Side-chain substitutions in a minibinder for the regulator LutR

A phenylalanine on a helix of the target, the HTH-type transcriptional regulator LutR from Gammaproteobacteria, marked the binding site. It belonged to a patch of aromatic and aliphatic side chains with charged residues nearby.

Target sequence: MSNIDSLTSTLQVQRVGKGDSLATTVAKQLETEISSGRIKVGDKLPTESALCGLFGVSRTVIREAITQLKSLGLVETRRGVGTTVMRSMSSESVFAYNVDPTAIKDILHILEIRMSVESAACALAAQRRSEADLVRMEQLFTEFDAALLRGELARKEDYEFHLAICQATHNPFIKQFYEQFNKNVIPRANLVNSDIDHVASDEYLKRVREEHKAILNSIQAKDAEAARDAMHQHLNRAYRRYERYNESNSFD

The starting design was a 64-residue minibinder that met this patch with two helices.

Starting binder sequence: NMIEEILKVQLPIFKKFIEELERQLAADPGDSGVRDLLRILQEIYKNLKKIYERLKKENEEAKQ

Backbone model:
Amino acid sequence: MSNIDSLTSTLQVQRVGKGDSLATTVAKQLETEISSGRIKVGDKLPTESALCGLFGVSRTVIREAITQLKSLGLVETRRGVGTTVMRSMSSESVFAYNVDPTAIKDILHILEIRMSVESAACALAAQRRSEADLVRMEQLFTEFDAALLRGELARKEDYEFHLAICQATHNPFIKQFYEQFNKNVIPRANLVNSDIDHVASDEYLKRVREEHKAILNSIQAKDAEAARDAMHQHLNRAYRRYERYNESNSFD
Amino acid sequence: NMIEEILKVQLPIFKKFIEELERQLAADPGDSGVRDLLRILQEIYKNLKKIYERLKKENEEAKQ
Repeated sequence: MSNIDSLTSTLQVQRVGKGDSLATTVAKQLETEISSGRIKVGDKLPTESALCGLFGVSRTVIREAITQLKSLGLVETRRGVGTTVMRSMSSESVFAYNVDPTAIKDILHILEIRMSVESAACALAAQRRSEADLVRMEQLFTEFDAALLRGELARKEDYEFHLAICQATHNPFIKQFYEQFNKNVIPRANLVNSDIDHVASDEYLKRVREEHKAILNSIQAKDAEAARDAMHQHLNRAYRRYERYNESNSFD
Repeated sequence: NMIEEILKVQLPIFKKFIEELERQLAADPGDSGVRDLLRILQEIYKNLKKIYERLKKENEEAKQ
């Protein structure tokens, strides 16, 4: 059950009949029991039968909820043993800790990870995007362009555009992975205050806009390899700028 | 080290998804959608594993 406020589009809430709202609700309640310590690391969850009784839902719903918990790294299932709690915090929560987005070395490592994930995600999005996904990406590109015209750096708009591409893969793991680079981890919100902004703001932002447009066009055309290449070139440009900066500082 | 810890958590999760897709493809070898997804996730996994192993070496060397 998607939260309309998180999507900021109340008019597009007509996706009735999706069953994941019950399973997601169960998964969130079980996650709360794990994070609170009422179900401890090493404990087994109640059986599927017991969970069906506790939550008043079908076995299909319970299985889907457990699959969601497995995707978050909280539990693991073994045939004949049951489902065991592996961690008290989701991989998303662990990810939120202690990345310093102003340390150049961390920025370079983050960009390497992003190139690996987002280039492949872009190729997958080109193959899997719905028409609604494309409309959303086009809207976010327009918002990015409008923010640039207002003299803004468009940091939030850049984040939302990349997130929309990850959503268009229709792979929850890829979306979840990218969300872990949100405002607490994603260096773009903080990195734009670097020397890069001061040196070539107009030309830099124009080039970022052109790179976003190339990505969007490739996805619209359903051209997986062009989408992969466009995203890779976009992120590699950022990587090379920070790499050069880091090498200069290495020789004090 | 947080980046190393992120990858340490994420790599096993990627691996399990890959294994699940391998089972699906074995059950239905003609499913090109699963085949394409599997190829892409395998590519991501290999690259992330390389990054993880490099970070692990760098952090071990920094302790010396």

Each trial altered the current lead, meaning the best design up to that point. Every gain, loss or lack of change described here was estimated by computation rather than measured, as was every structure.

1. The first trial put phenylalanine in place of Leu48, which lay on the binder's second helix against the target's Ile113 and Val117. The substitution was predicted to destabilize the complex, and no reliable binding pose emerged. Since both side chains are hydrophobic, the likely problem was the size and rigidity of the ring.

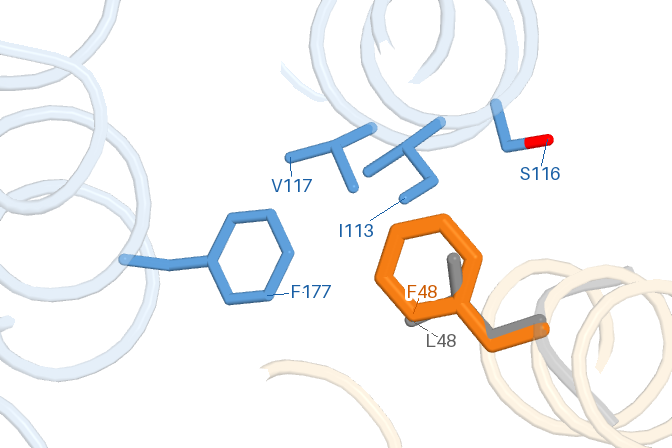
Phenylalanine (orange) in place of Leu48 (gray), overlaid on the earlier pose near target Ile113, Val117 and Phe177 (blue). Only one of the repeated predictions is pictured each time, with dashes for its possible hydrogen bonds; only those that persist from model to model count as bonds in the text.

2. Arginine went in place of Leu7, a first-helix residue touching the target's Ile113, and valine in place of Ile44, a second-helix residue touching its Val117 and Ala120. Predicted affinity was lower. The binder's placement was uncertain, and either a charge on a nonpolar surface or a gap left by the shorter valine could have been responsible.

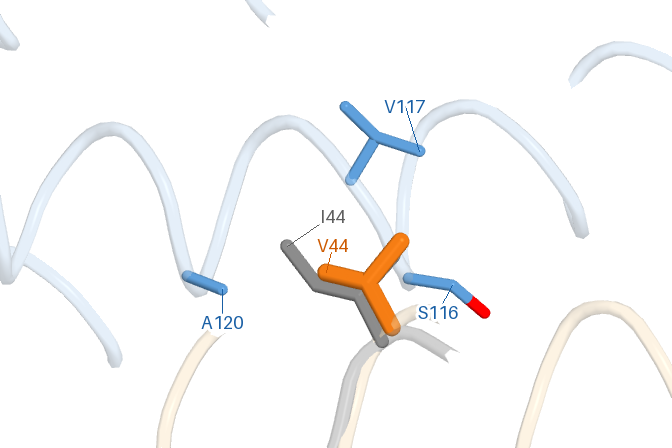
Valine in place of Ile44, overlaid near target Ser116, Val117 and Ala120.

3. Tyrosine was tried in place of Phe14, which only grazed the target's Phe173 from the first helix. The variant underperformed in silico and yielded no dependable pose. Tyrosine adds just a hydroxyl, which may have lacked room or a hydrogen-bond partner.

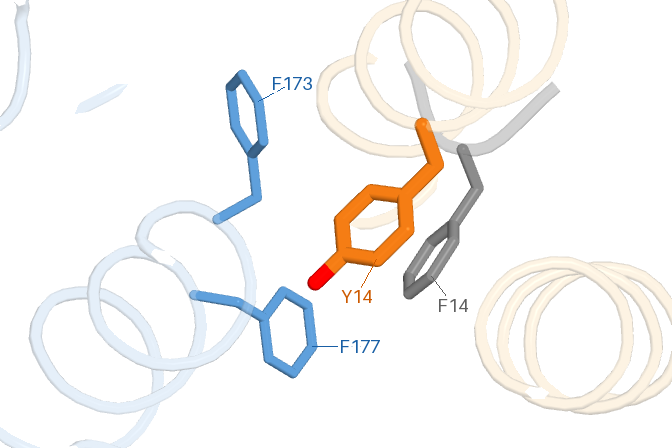
Tyrosine in place of Phe14, with target Phe173 and Phe177.

4. This trial combined arginine in place of Lys16, which had no lasting target contact, with lysine in place of Ile40, which rested on the target's Ala120 and Leu124. The pair was computed to be unfavorable. Its contacts could not be established, but trading a hydrophobic contact for a charge at position 40 seemed the likelier cause.

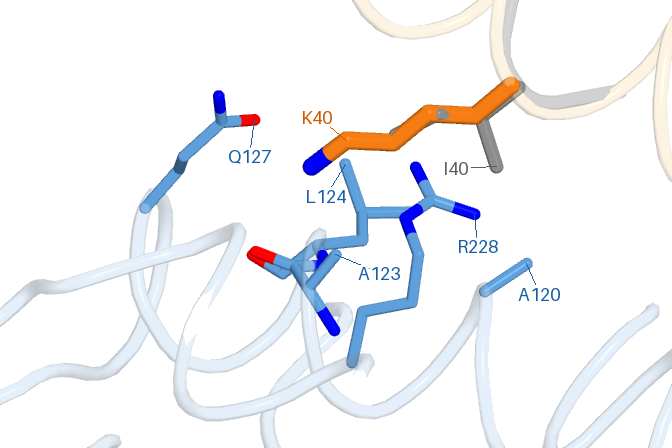
Lysine in place of Ile40, overlaid near target Ala120, Leu124 and Arg228.

5. The second helix received histidine in place of Glu43 and methionine in place of Arg54. The old residues formed salt bridges with the target's Arg228 and Glu112, respectively. The variant was predicted to bind more weakly and had no well-defined pose. Removing two complementary charges probably mattered, though their shares could not be separated.

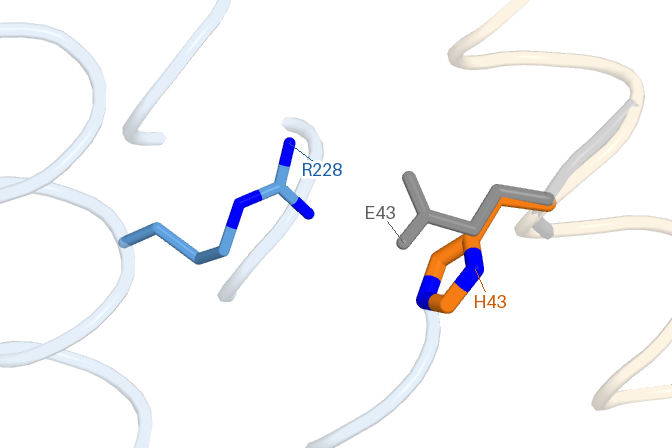
Histidine in place of Glu43, overlaid near target Arg228.

6. Valine went in place of Ile13, which leaned on the target's Phe173 from the first helix. Predicted affinity was essentially unchanged, and the starting design remained the current lead. Valine still reached the same ring, suggesting that the extra carbon of isoleucine contributed little.

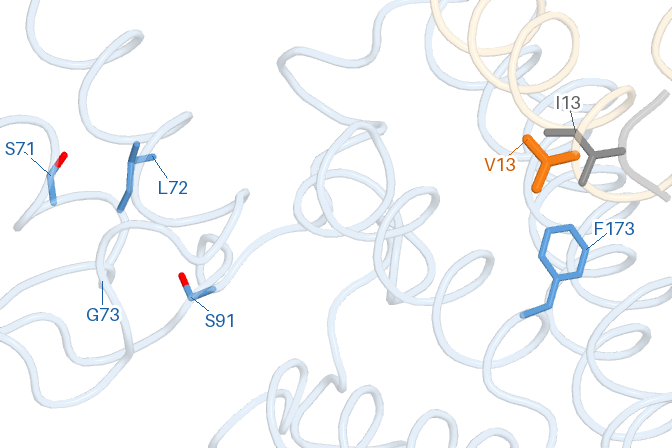
Valine in place of Ile13, with target Leu72 and Phe173.

7. Alanine was introduced in place of both Phe17, another neighbor of the target's Phe173, and Arg39, which had no consistent partner on the target. The pair was computed to be neutral and was not kept. Ala17 still touched that ring, while the binder's Leu37 lost its contact with the target's Leu124. A large side chain appeared dispensable at position 17.

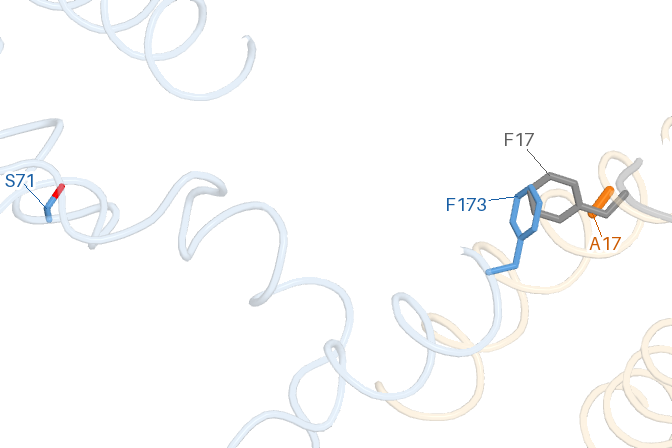
Alanine in place of Phe17, with target Ser71 and Phe173.

8. Near the start of the first helix, phenylalanine went in place of Ile6, which contacted the target's Phe95. The substitution was predicted to stabilize the complex greatly, and the variant became the current lead. The new ring settled against the target's Phe177, Gln180, Phe181 and Val185. Covering this largely hydrophobic patch probably buried more nonpolar surface, outweighing a lost contact between the binder's Ile40 and the target's Ala120.

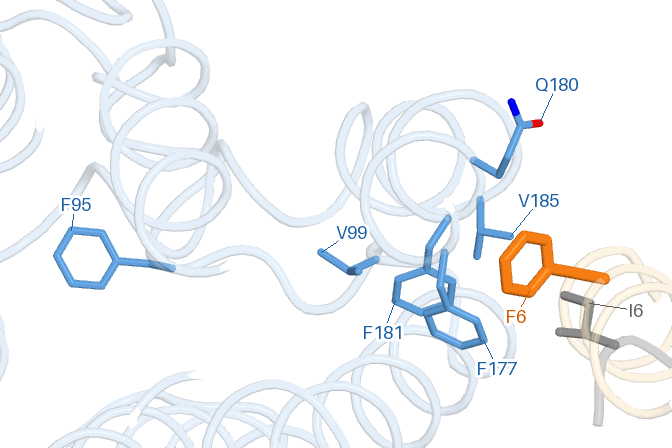
Phenylalanine in place of Ile6, with target Phe95, Phe177, Gln180, Phe181 and Val185.

9. With Phe6 retained, arginine was tried in place of Gly33, a second-helix residue with no persistent target contact. The variant performed about as well as the current lead in silico and was set aside. Arg33 came close to the target's Arg128, also positive, while the binder's Ile44 gained a contact with the target's Val117. Any repulsion may have been mild or offset by that packing.

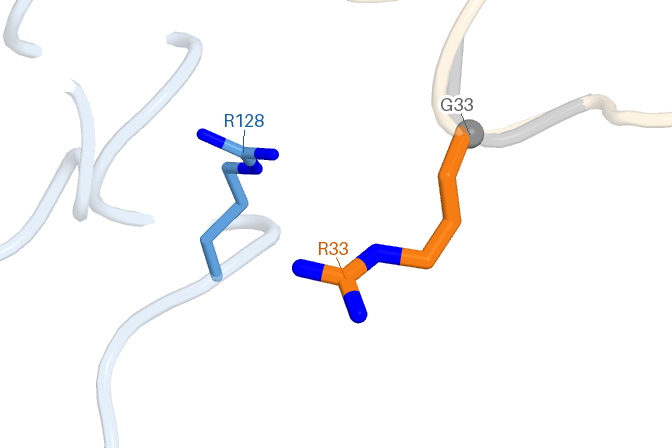
Arginine in place of Gly33, with target Arg128 and the old binder overlaid on the new pose.

10. Valine went in place of Leu37, which touched the target's Leu124, and arginine in place of Ile51, which lay against its Glu112 and Ile113. Predicted affinity was far lower, and the binder could not be placed reliably. Despite the nearby glutamate, arginine may have disrupted nonpolar packing. Valine, shorter than leucine and less suited to helices, could also have contributed.

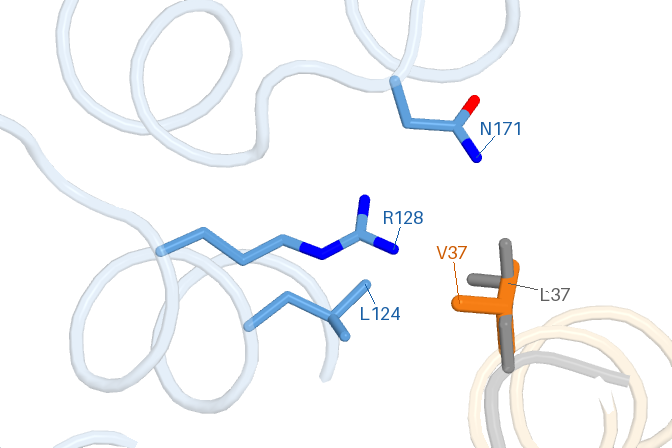
Valine in place of Leu37, overlaid near target Leu124, Arg128 and Asn171.

11. Toward the end of the second helix, isoleucine went in place of Leu55, which rested on the target's His109. The variant was predicted to bind more tightly and became the current lead. Ile55 touched the same histidine, so the contacts did not explain the gain, although the different branching may have fitted the ring more closely.

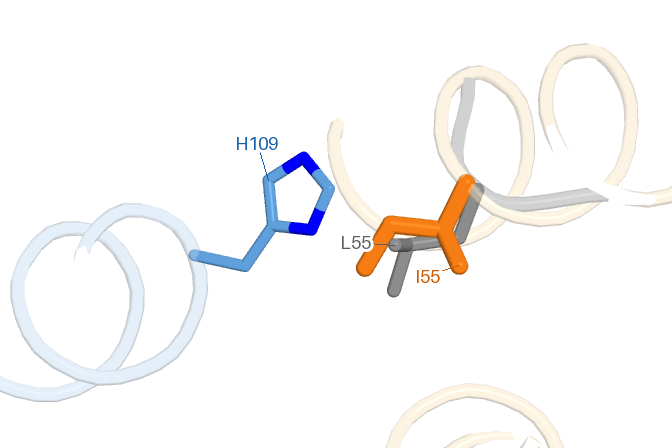
Isoleucine in place of Leu55, with target His109.

12. This trial put glutamate in place of Leu7, which contacted the target's Ile113, and asparagine in place of Arg54, which paired with its Glu112. The combination was computed to be highly unfavorable and gave no trustworthy pose. Glutamate is costly to bury, and the short, neutral asparagine cannot form a salt bridge, so either could have done the damage.

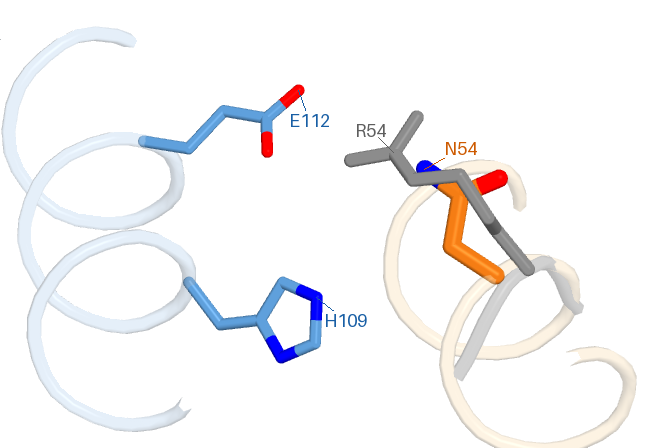
Asparagine in place of Arg54, overlaid near target His109 and Glu112.

13. Histidine went in place of both Met2 and Leu7. In the current lead, Met2 only brushed the target's Asp106, Asn184 and Val185, while Leu7 sat on its Ile113. The variant was predicted to bind much more weakly, with its pose unresolved. Arginine, glutamate and histidine at position 7 had all accompanied losses, suggesting a need for a nonpolar residue, although none was tested alone.

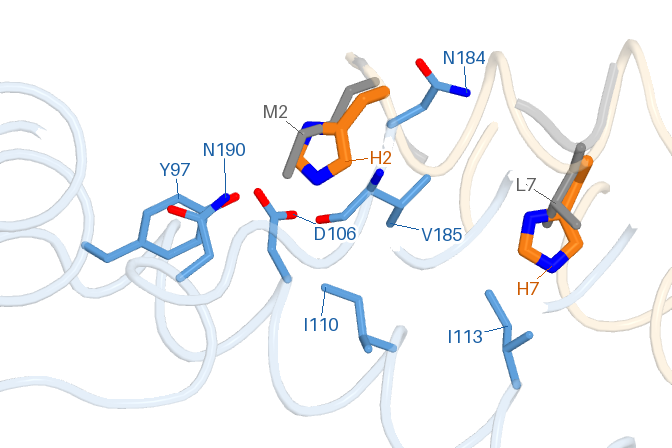
Histidines in place of Met2 and Leu7, overlaid near target Asp106, Ile113, Asn184 and Val185.

14. Valine went in place of Phe17, which touched the target's Asn171 and Phe173, and aspartate in place of Leu37, which by then only skimmed its Leu124, Arg128 and Asn171. The variant far outperformed the current lead in silico and replaced it. Asp37 formed a salt bridge with the target's Arg128 and a hydrogen bond with its loop residue Asn171, while Val17 stayed on its Phe173. The binder's Phe14 and Leu41 gained contacts with the target's Phe177 and Phe173, respectively, and the backbone of binder Gly33 hydrogen-bonded to target Arg128. Aspartate plausibly suited this polar edge, but the smaller valine may also have let the helices settle closer.

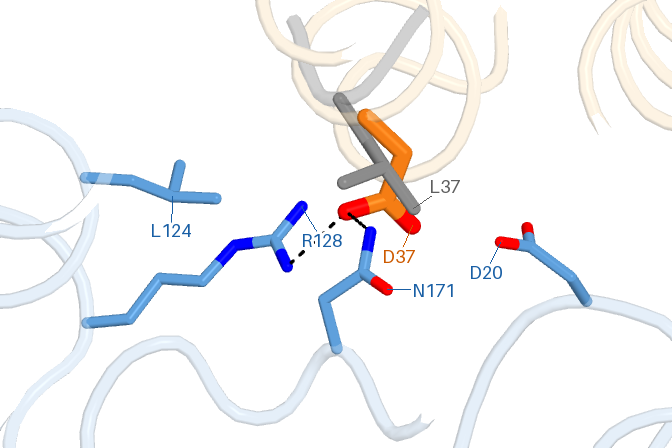
Aspartate in place of Leu37, with target Leu124, Arg128 and Asn171 and the old binder overlaid on the new pose.

15. Serine was tried in place of Glu5, a first-helix residue that did not regularly touch the target. Predicted affinity stayed about level, and the current lead was retained. Ser5 likewise found no partner, which probably explained the indifference, although the binder's Met2 gained a contact with the target's Val185.

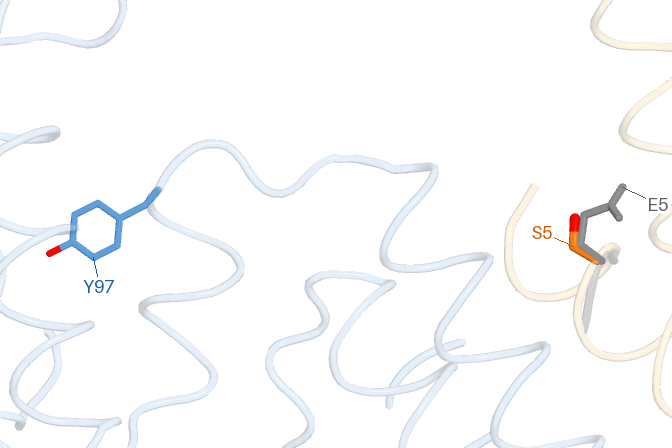
Serine in place of Glu5, with target Tyr97.

16. Asparagine went in place of Gln24, which had no stable target contact, and phenylalanine in place of Asp37, which engaged the target's Arg128 and Asn171. The pair was predicted to destabilize the complex and was dropped. Asn24 remained without a partner, and Phe37 lay against the target's Asn171 with neither the salt bridge nor the hydrogen bond. This supported a role for the carboxylate without isolating it.

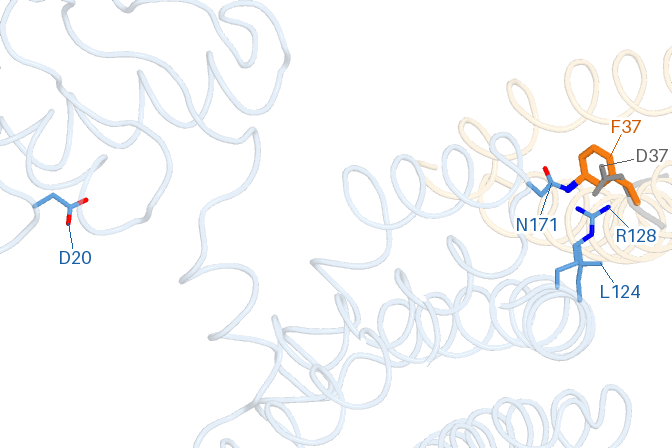
Phenylalanine in place of Asp37, with target Leu124, Arg128 and Asn171.

The best design overall came from trial 14 and was predicted to bind far more tightly than the start. It carried phenylalanine in place of Ile6, valine in place of Phe17, aspartate in place of Leu37 and isoleucine in place of Leu55.

Final binder sequence: NMIEEFLKVQLPIFKKVIEELERQLAADPGDSGVRDDLRILQEIYKNLKKIYERIKKENEEAKQ

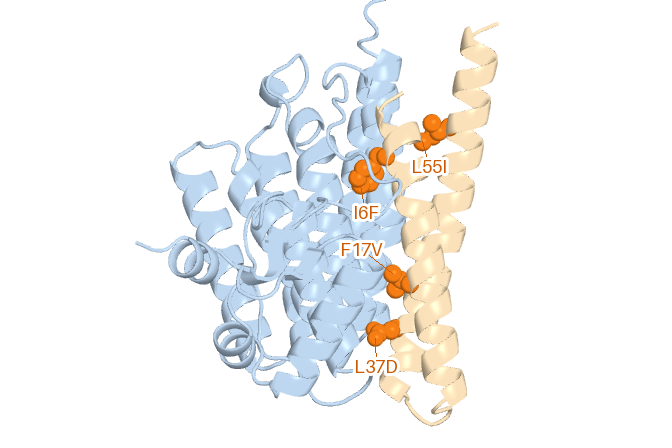
The final complex, with the target pale blue, the binder pale orange and side chains that differ from the start as orange spheres.

For this target, the predictions favored a hydrophobic center with complementary charges around it. On the binder's first helix, they favored phenylalanine at position 6, facing the target's Phe177 and Phe181, leucine at 7, facing its Ile113, and phenylalanine over tyrosine at 14. Smaller nonpolar residues sufficed at 13 and 17. On the second helix, they favored aliphatic residues at 40, 44, 48 and 51, along the target surface from Ile113 to Leu124, and isoleucine at 55, against its His109.

At the edges, the predictions favored the binder's Asp37, Glu43 and Arg54 opposite the target's Arg128, Arg228 and Glu112, respectively. The evidence for these three, and for positions 7, 17, 40, 44 and 51, came only from paired substitutions. The changes to avoid, by these estimates, were charged or polar residues in the hydrophobic center, an aromatic ring at binder position 48 and removal of the surrounding salt bridges.